Target, a bacterial cupin domain-containing protein: MKGGWFIGDFAPAAMRCAGAEVAVKHVRAGTHEPLHEHRLATEATVVVAGRIRIGGEEWRTGDIIVVLPHTKTDFTAITDAVLVVVKTPSVIGDKYAVALAPDQVGLG

Starting nanobody binder, numbered sequentially along its chain: QVQLQESGGGLVQPGGSLRLSCAASGSISSIYGMGWYRQPPGKQREWVATILSDGDTIYADSVKGRFAISRDNAKNTVYLQMNDLKPEDTAVYYCNANMWDDESWGQGTQVTVSS

Here is the predicted structure of the unmutated complex.
């Protein structure tokens, strides 16, 4: 199961499902995903343990964050964290980088 | 590919300050964020600080208020200003650059805080 994804419309999967995909993710403090969006899927993230930052806000154990399609978001782990991520529907490749203005590109 | 070169490590007394530098070269337009990690003696590498592409900064709890990460885009360089240094800050400090689905690491620079 690549990236902790164990349910979804892909192979290998513990359970094949077109209606949703589910992952358990273990992330280290400092893990960062750059600004991106989904175009078809709604994403729910359950913080099982730790603290994370999504959308400029910090979230902690027990919190559930829902991101609708076309919502620009990033991710940073503030501590080591365990997450359950659910996306519906299950669509391979539904994660798109968001282009930044030239003055917002890191060191480039 | 992105290459990272750290500098600025050394020996300093408790309460002192150091500034680390990390110069980036290569395919630098692909970088979405840069940060610092450290590996204390006998311990696993731990995150210290990150500067995001929009300039926002995020810190581990252990360094918040003492360390400041910054960048100079004209020099393709990220800095870590470390103030009020303590013996527990002793570590090899590594620069890290994040790209989409990839990352790059520097070779590390030693910081030793001792009387």
């Amino acid at each position: 199961m690549k990236g902790g994804w164990f349910i979804g419309d892909f192979a290998p999967a513990a359970m094949r499902c077109a209606g949703a995909e589910v992952a358990v993710k273990h992330v280290r403090a400092g893990t960062h995903e750059p600004l991106h969006e989904h175009r078809l899927a709604t994403e729910a993230t359950v913080v099982v343990a730790g603290r994370i930052r999504i959308g400029g806000e910090e979230w902690r154990t027990g919190d559930i964050i829902v991101v609708l399609p076309h919502t620009k978001t990033d991710f940073t782990a503030i501590t080591d964290a365990v997450l359950v991520v659910v996306k519906t529907p299950s669509v391979i490749g539904d994660k798109y980088a968001v282009a930044l203005a030239p003055d917002q590109v890191g060191l480039g | 590919q992105v290459q990272l070169q750290e500098s600025g490590g050394g020996l300093v007394q408790p309460g002192g300050s150091l500034r680390l530098s990390c110069a980036a070269s290569g395919s630098i337009s692909s970088i979405y964020g840069m940060g610092w990690y450290r590996q204390p003696p006998g311990k696993q590498r731990e995150w210290v600080a990150t500067i995001l592409s929009d300039g926002d900064t995020i810190y581990a709890d252990s360094v918040k208020g003492r360390f400041a990460i910054s960048r100079d885009n004209a020099k393709n360089t990220v800095y870590l200003q470390m103030n009020d240094l303590k013996p527990e800050d002793t570590a090899v400090y590594y620069c890290n650059a994040n790209m989409w689905d990839d990352e790059s690491w520097g070779q590390g620079t030693q910081v030793t805080v001792s009387s």

All structures and effects described here are a model's predictions, not measurements, and real binding may differ.

## Trial 1

Mutating the binder's Tyr32 to Gln and Trp100 to Phe was predicted to strengthen binding. Gln32 lay against target Pro34, as the tyrosine had. The smaller ring at position 100 kept target Lys95 and Ala97 but exchanged Pro34 and His36 for Tyr96, while binder Ile31 gained contact with target Leu107. Phenylalanine may have fitted this patch better, though neither mutation was tested alone. Both were carried forward.

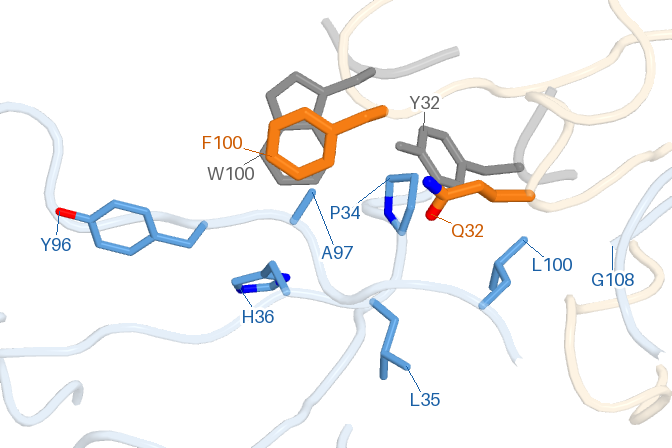
Tyr32 to Gln and Trp100 to Phe, with old side chains gray, new ones orange, and target residues including Pro34, Tyr96 and Ala97 blue. Each close-up shows one of several predicted models, with close polar atoms joined by dashes; the text follows the consensus of the predictions, so the two can differ.

## Trial 2

With Ile28 to Leu and Leu52 to Asn, predicted affinity decreased, and neither was kept. Ile28 had made no stable contact, and Leu52 had only grazed target His32, Arg53, Asp74 and Thr76. The variant could not be placed reliably, and those faint contacts did not explain the loss.

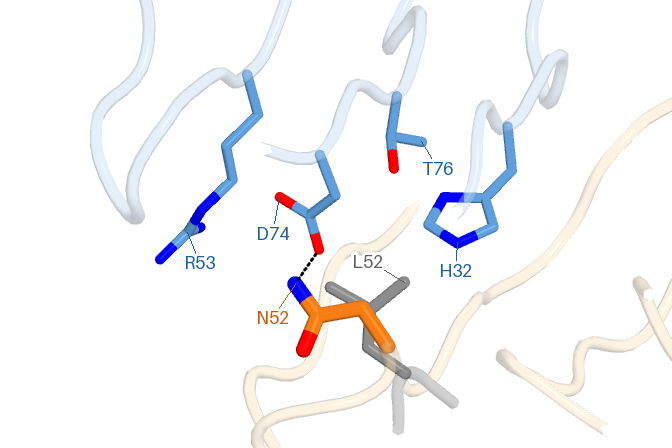
Leu52 to Asn, near target His32, Arg53, Asp74 and Thr76.

## Trial 3

Ile31 to Ser and Ile58 to Leu were predicted to weaken binding greatly. Ile31 had rested on target Leu107, and Ile58 on target Arg53 and Thr76. No dependable complex emerged, but serine offers less nonpolar surface and leucine branches differently, so either could have spoiled a close fit.

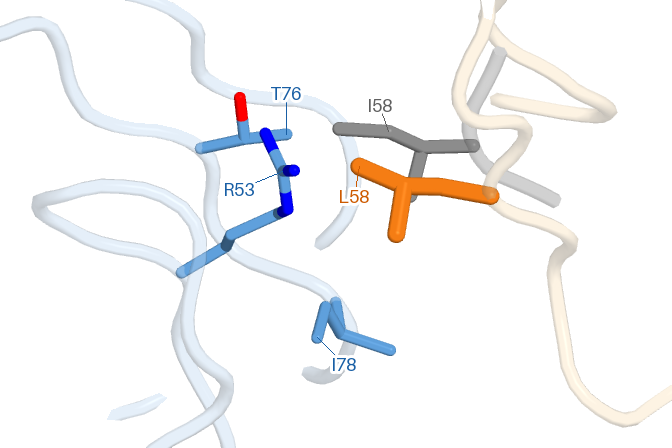
Ile58 to Leu, beside target Arg53, Thr76 and Ile78.

## Trial 4

After Gly33 to Ser and Ser53 to Tyr, predicted affinity increased. Ser33 formed a hydrogen bond with target His32, where glycine had no side chain to offer. Ser53 had only skimmed the target, whereas the broad ring of Tyr53 lay against target Leu35 and Leu100. These gains apparently outweighed the loss of Ile31's contact with target Leu107, and both mutations joined the best design so far.

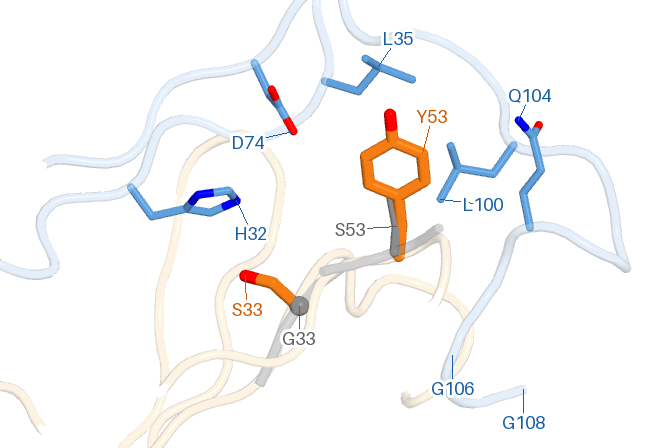
Gly33 to Ser and Ser53 to Tyr, with target His32, Leu35 and Leu100.

## Trial 5

Changing Ser33 to Ala and Leu52 to Tyr sharply decreased predicted affinity. Alanine removed the hydroxyl that had bonded to target His32, and tyrosine added bulk where leucine had lightly touched that same histidine and its neighbours. A lost bond or crowding could have been responsible, but the variant's placement was uncertain.

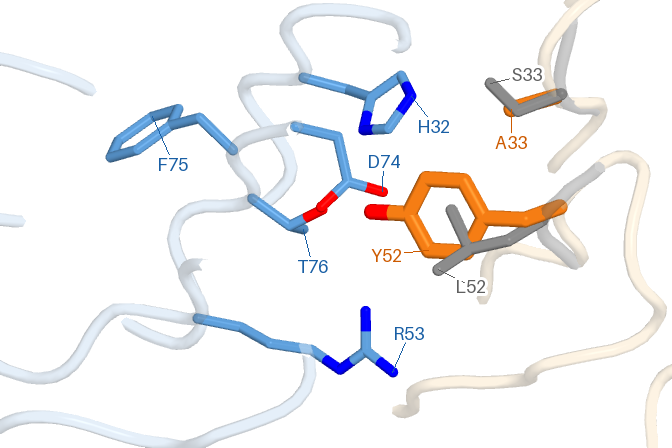
Ser33 to Ala and Leu52 to Tyr, overlaid on the earlier design's pose near target His32, Arg53 and Asp74.

## Trial 6

Ile28 to Glu together with Asp54 to Ser was predicted to weaken binding. Position 28 still brushed target Leu107, while position 54 lost its faint contact with target Gln104. Binder Arg71 gained contact with Leu107, but Ser33's hydrogen bond to target His32 disappeared, suggesting an indirect cost.

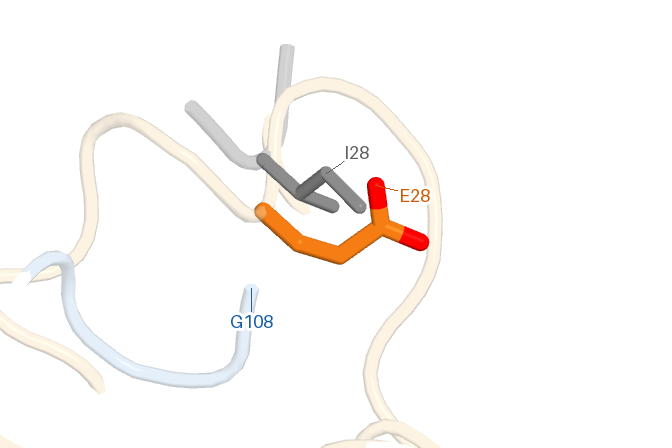
Ile28 to Glu, with target Gly108.

## Trial 7

Reverting Ser33 to Gly while changing Asp56 to Glu lowered predicted affinity. Glu56 preserved the salt bridge to target Arg53, whereas Gly33 gave up the hydrogen bond to target His32. The missing bond was the likelier cause, although the longer acid may also have contributed.

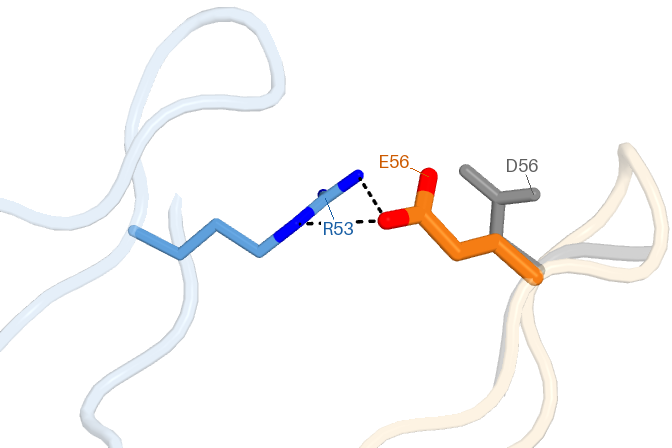
Asp56 to Glu, beside target Arg53.

## Trial 8

For Ser29 to Asn and Tyr53 to Val, the prediction was weaker binding. Asn29 picked up only glancing contacts with target Val105 and Gly108. Val53 touched target Leu100, Gln104 and Val105 but no longer reached Leu35. Although binder Arg71 met target Leu107, Ser33 lost its bond to target His32, so the tyrosine may have helped position the neighbouring loop too.

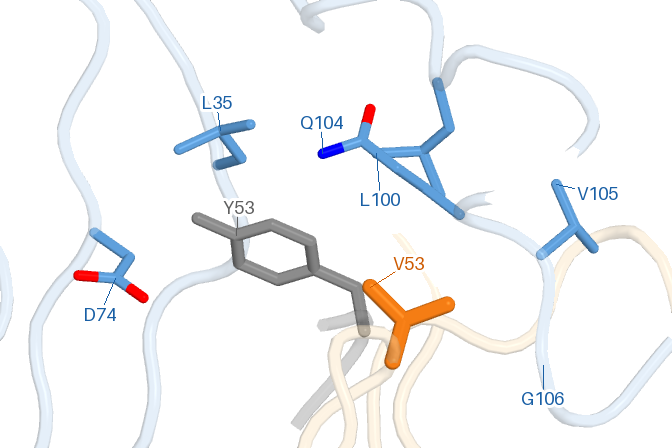
Tyr53 to Val, among target Leu35, Leu100, Gln104 and Val105.

## Trial 9

Ser30 to Pro and Gln32 to Tyr were predicted to strengthen binding greatly. Pro30 settled on target Leu100, where serine had made no lasting contact. Tyr32 kept target Pro34, added Leu35 and Leu100, and hydrogen-bonded to the backbone of Val98. Binder Ile31 and Asn76 both gained contact with target Leu107, and Ser33 now rested against target His32 without the hydrogen bond.

The starting design also had Tyr32, but there it touched only Pro34. Its wider reach therefore probably depended on its new surroundings, perhaps a loop stiffened by proline. Both mutations were carried forward.

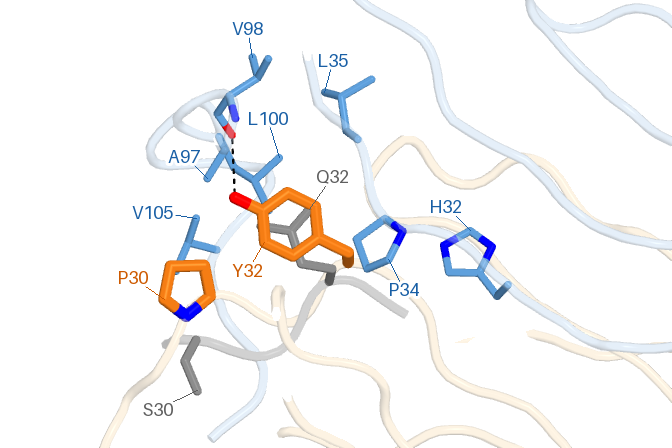
Ser30 to Pro and Gln32 to Tyr, with target Pro34, Leu35, Val98 and Leu100.

## Trial 10

With Gly26 to Asp and Asp54 to Val, predicted affinity fell far below that of the best design so far. Gly26 had no stable target contact, Asp54 had only brushed target Gln104, and the variant had no reliable placement. The contacts left this loss unexplained.

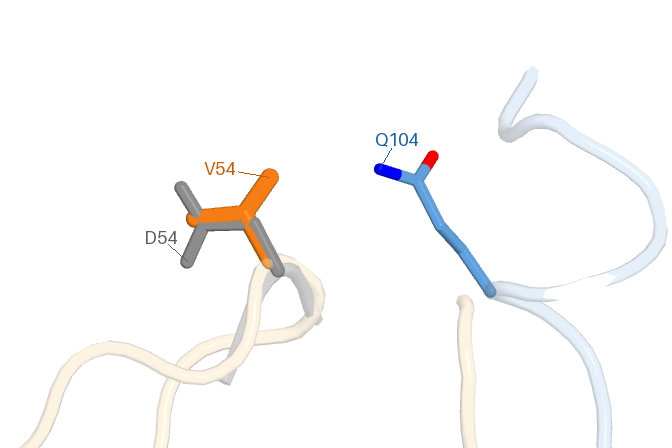
Asp54 to Val, overlaid on the earlier design's pose near target Gln104.

## Trial 11

Mutating Ser33 to Asn and Tyr53 to Asp was predicted to weaken binding severely. Ser33 had sat against target His32, and Tyr53 had covered target Leu35, Leu100 and Gln104. The new complex was uncertain, but a short, charged side chain would be a poor partner for two leucines, and asparagine may have fitted less well than serine.

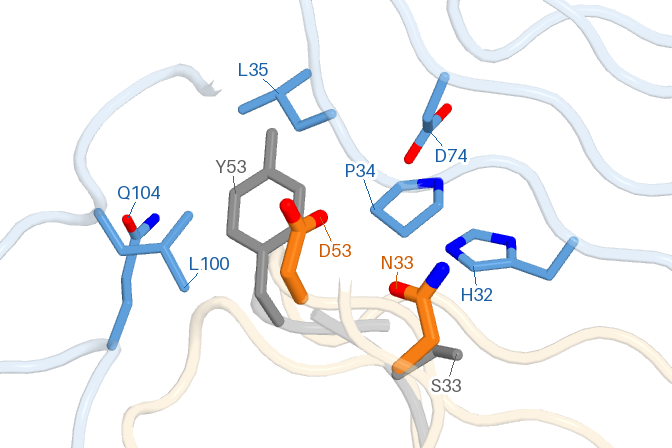
Ser33 to Asn and Tyr53 to Asp, overlaid on the earlier design's pose with target His32, Leu35 and Leu100.

## Trial 12

Ile58 to Glu and Phe100 to Val brought a large decrease in predicted affinity. Ile58 had leaned on target Arg53 and Thr76, while Phe100 had spanned target His36, Lys95, Tyr96 and Ala97. No trustworthy arrangement was found. Both mutations probably sacrificed nonpolar packing, which placing an acid near Arg53 did not appear to offset.

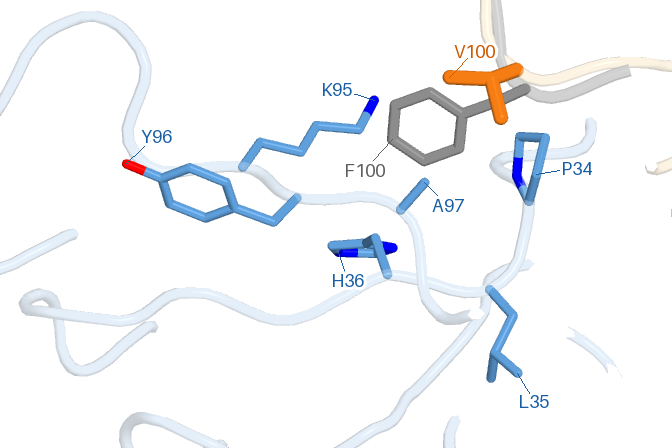
Phe100 to Val, overlaid on the earlier design's pose with target His36, Lys95, Tyr96 and Ala97.

## Trial 13

After Ile31 to Leu and Tyr53 to Arg, predicted binding was much weaker. The old side chains had both met target leucines, Ile31 at Leu107 and Tyr53 at Leu35 and Leu100. Altered branching or added charge may have disturbed this hydrophobic surface, though the model could not settle on a complex.

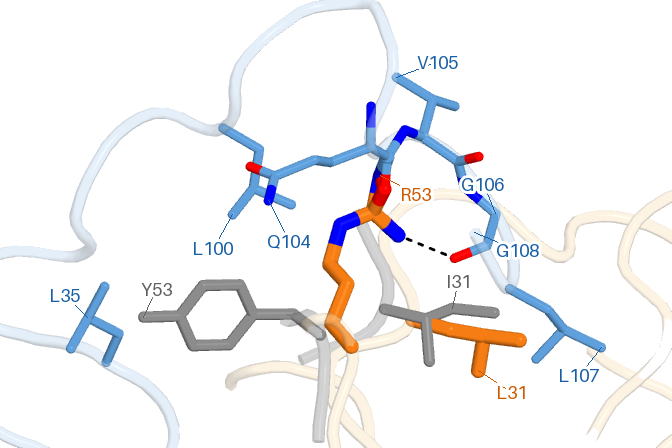
Ile31 to Leu and Tyr53 to Arg, near target Leu35, Leu100 and Leu107.

## Trial 14

Ser29 to Asp with Ser33 to Arg steeply decreased predicted affinity. Ser29 had no steady partner, whereas Ser33 had lain directly against target His32. Arginine may have been too long for that site, but the new contacts could not be read with confidence.

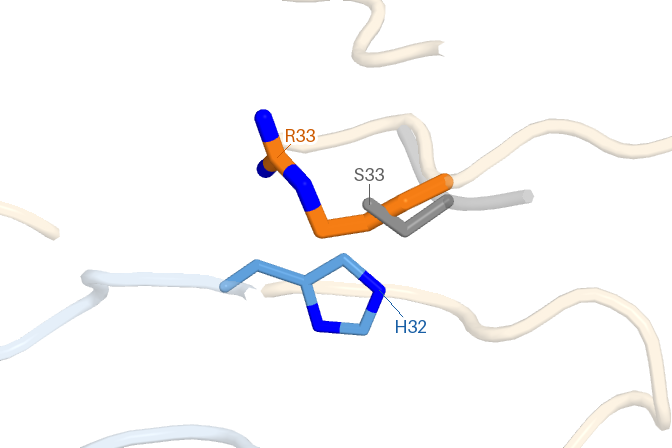
Ser33 to Arg, overlaid on the earlier design's pose beside target His32.

## Trial 15

Changing Ser33 to Tyr and Asp54 to Glu was predicted to weaken binding greatly. Tyr33 kept target His32, added Pro34, and hydrogen-bonded to Asp74 and the backbone of Leu35. However, where Asp54 had grazed target Gln104, Glu54 brought its negative charge close to Asp74, and binder Ile31 slipped from target Leu107 to Gly106. Repulsion and poorer hydrophobic packing plausibly outweighed the added contacts.

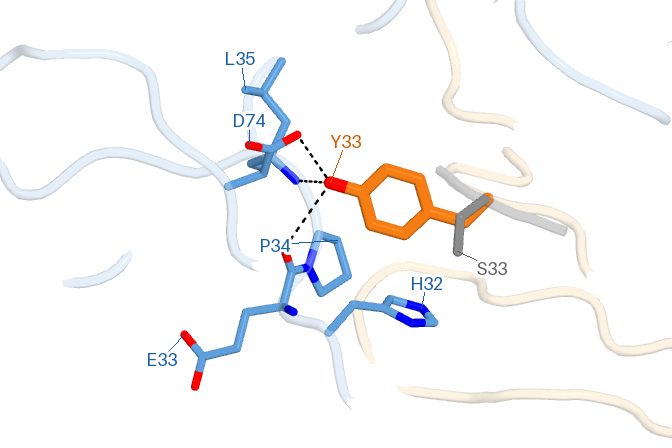
Ser33 to Tyr, among target His32, Pro34, Leu35 and Asp74.

## Trial 16

With Ile31 to Asn and Tyr53 to Phe, predicted affinity dropped sharply. The polar Asn31 left target Leu107 and only skimmed Val98 and Leu100. Phe53 held target Leu35 and Leu100 but lost Gln104. Ser33 regained its bond to target His32, yet binder Tyr32 lost target Pro34, Leu35 and the bond to Val98. Ile31 may have anchored the loop that presented Tyr32.

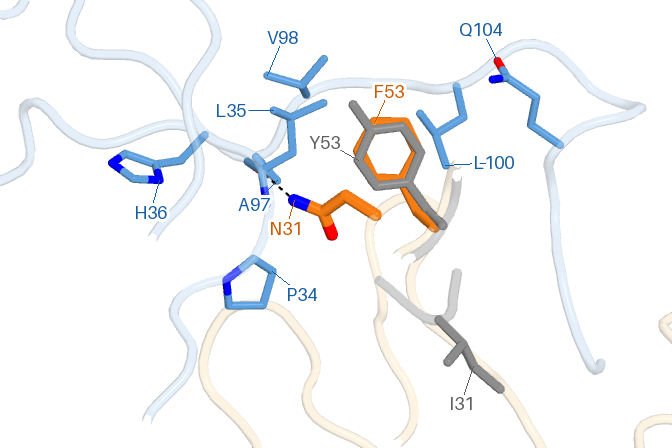
Ile31 to Asn and Tyr53 to Phe, with target Pro34, Leu35, Val98, Leu100 and Gln104.

## Trial 17

Tyr53 to Leu and Met99 to Trp were predicted to make binding far weaker. Leu53 retained target Leu100 and Gln104 but lost Leu35, while Trp99, like methionine, hardly reached target Pro34. As with valine earlier, a hydrophobic side chain at position 53 seemed insufficient without the ring's reach, though a cost from tryptophan could not be excluded.

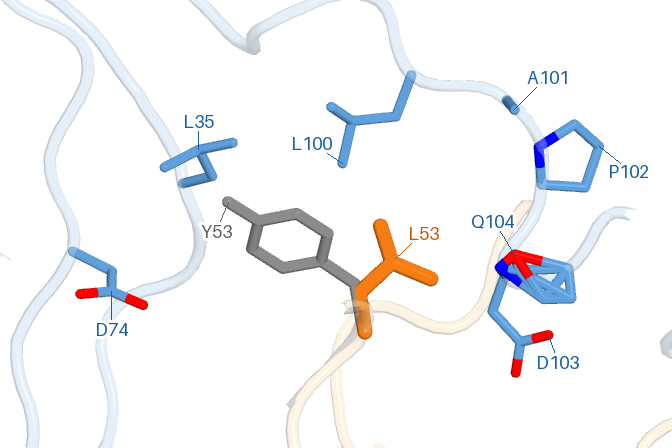
Tyr53 to Leu, near target Leu35, Leu100 and Gln104.

## Trial 18

Pairing Ile31 to Leu with Ser33 to Gly greatly decreased predicted affinity. One mutation reshaped the side chain on target Leu107, and the other removed the side chain on target His32. Together they may have loosened the loop, but no reliable complex was available to show it.

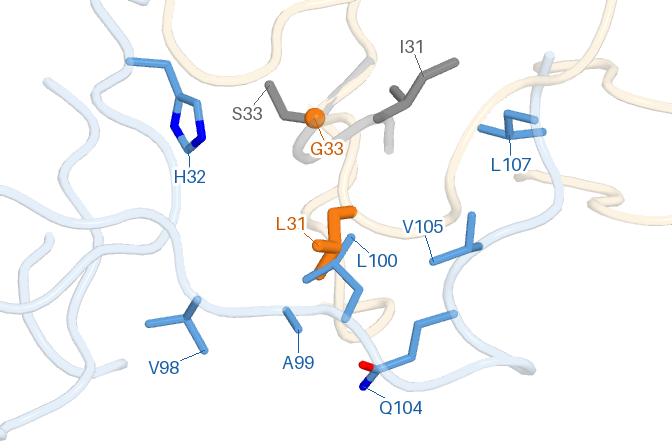
Ile31 to Leu and Ser33 to Gly, overlaid on the earlier design's pose with target His32 and Leu107.

## Trial 19

For Gly26 to Glu and Ser33 to Arg, the model predicted much weaker binding. Gly26 had made no lasting contact, and the variant's position on the target was unresolved. Arg33 had now accompanied a large loss with two different partner mutations, supporting the inference that it fitted poorly beside target His32.

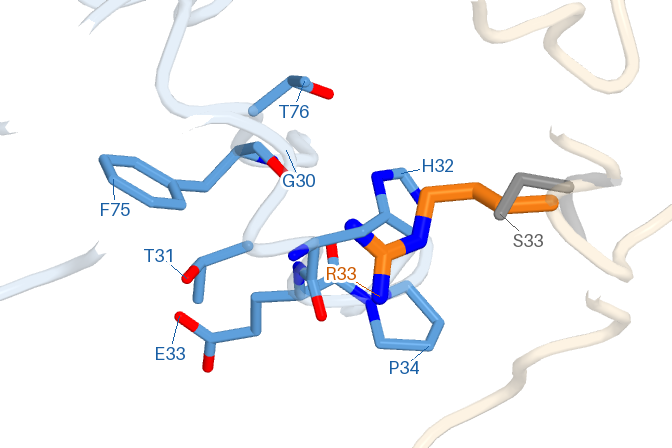
Ser33 to Arg, overlaid on the earlier design's pose near target Thr31, His32 and Pro34.

## The final design

The design from trial 9 was the best overall, with far higher predicted affinity than the start. It carried Ser30 to Pro, Gly33 to Ser, Ser53 to Tyr and Trp100 to Phe, with position 32 restored to tyrosine.

Final sequence: QVQLQESGGGLVQPGGSLRLSCAASGSISPIYSMGWYRQPPGKQREWVATILYDGDTIYADSVKGRFAISRDNAKNTVYLQMNDLKPEDTAVYYCNANMFDDESWGQGTQVTVSS

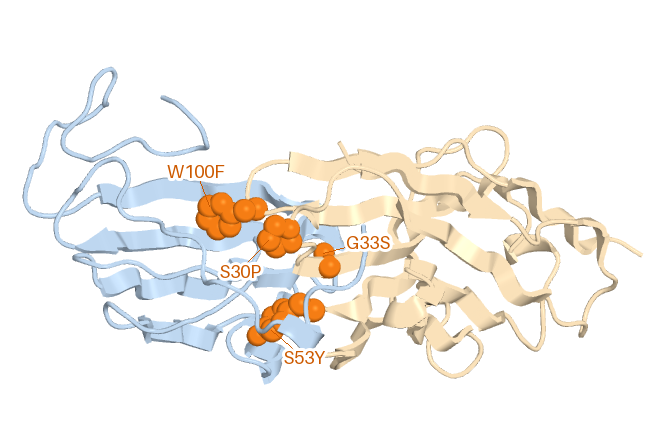
The whole final complex, with the target pale blue, the binder pale orange, and side chains that differ from the start as orange spheres.

## What this target wants

Because mutations came in pairs, preferences at single positions remained inferences. The predictions favored covering the target's Leu35, Leu100 and Leu107 with well-matched hydrophobic side chains: proline at binder position 30, isoleucine at 31, and tyrosines at 32 and 53, with Tyr32 also bonding to the target backbone. They also favored a small serine at 33 against target His32 and a phenylalanine ring at 100 against target His36 and Lys95 through Ala97.

Several starting contacts persisted in the confidently modelled final interface. Binder Asp56 and Asp61 supplied negative charges for target Arg53 and Arg51, respectively, and binder Ile58 lay on target Arg53 and Thr76. In the binder's framework, Trp47 covered target Ala29, Gly30 and Ile78, and Tyr37 bonded to the backbone of target Gly30.

The predictions argued against enlarging or removing the binder's side chain at 33, replacing the rings at 53 and 100 with aliphatic groups, putting a charge at 53, or bringing an acid close to target Asp74. Even leucine in place of isoleucine at 31 or 58 appeared only in designs with much weaker predicted binding, suggesting that side-chain shape mattered along with hydrophobicity.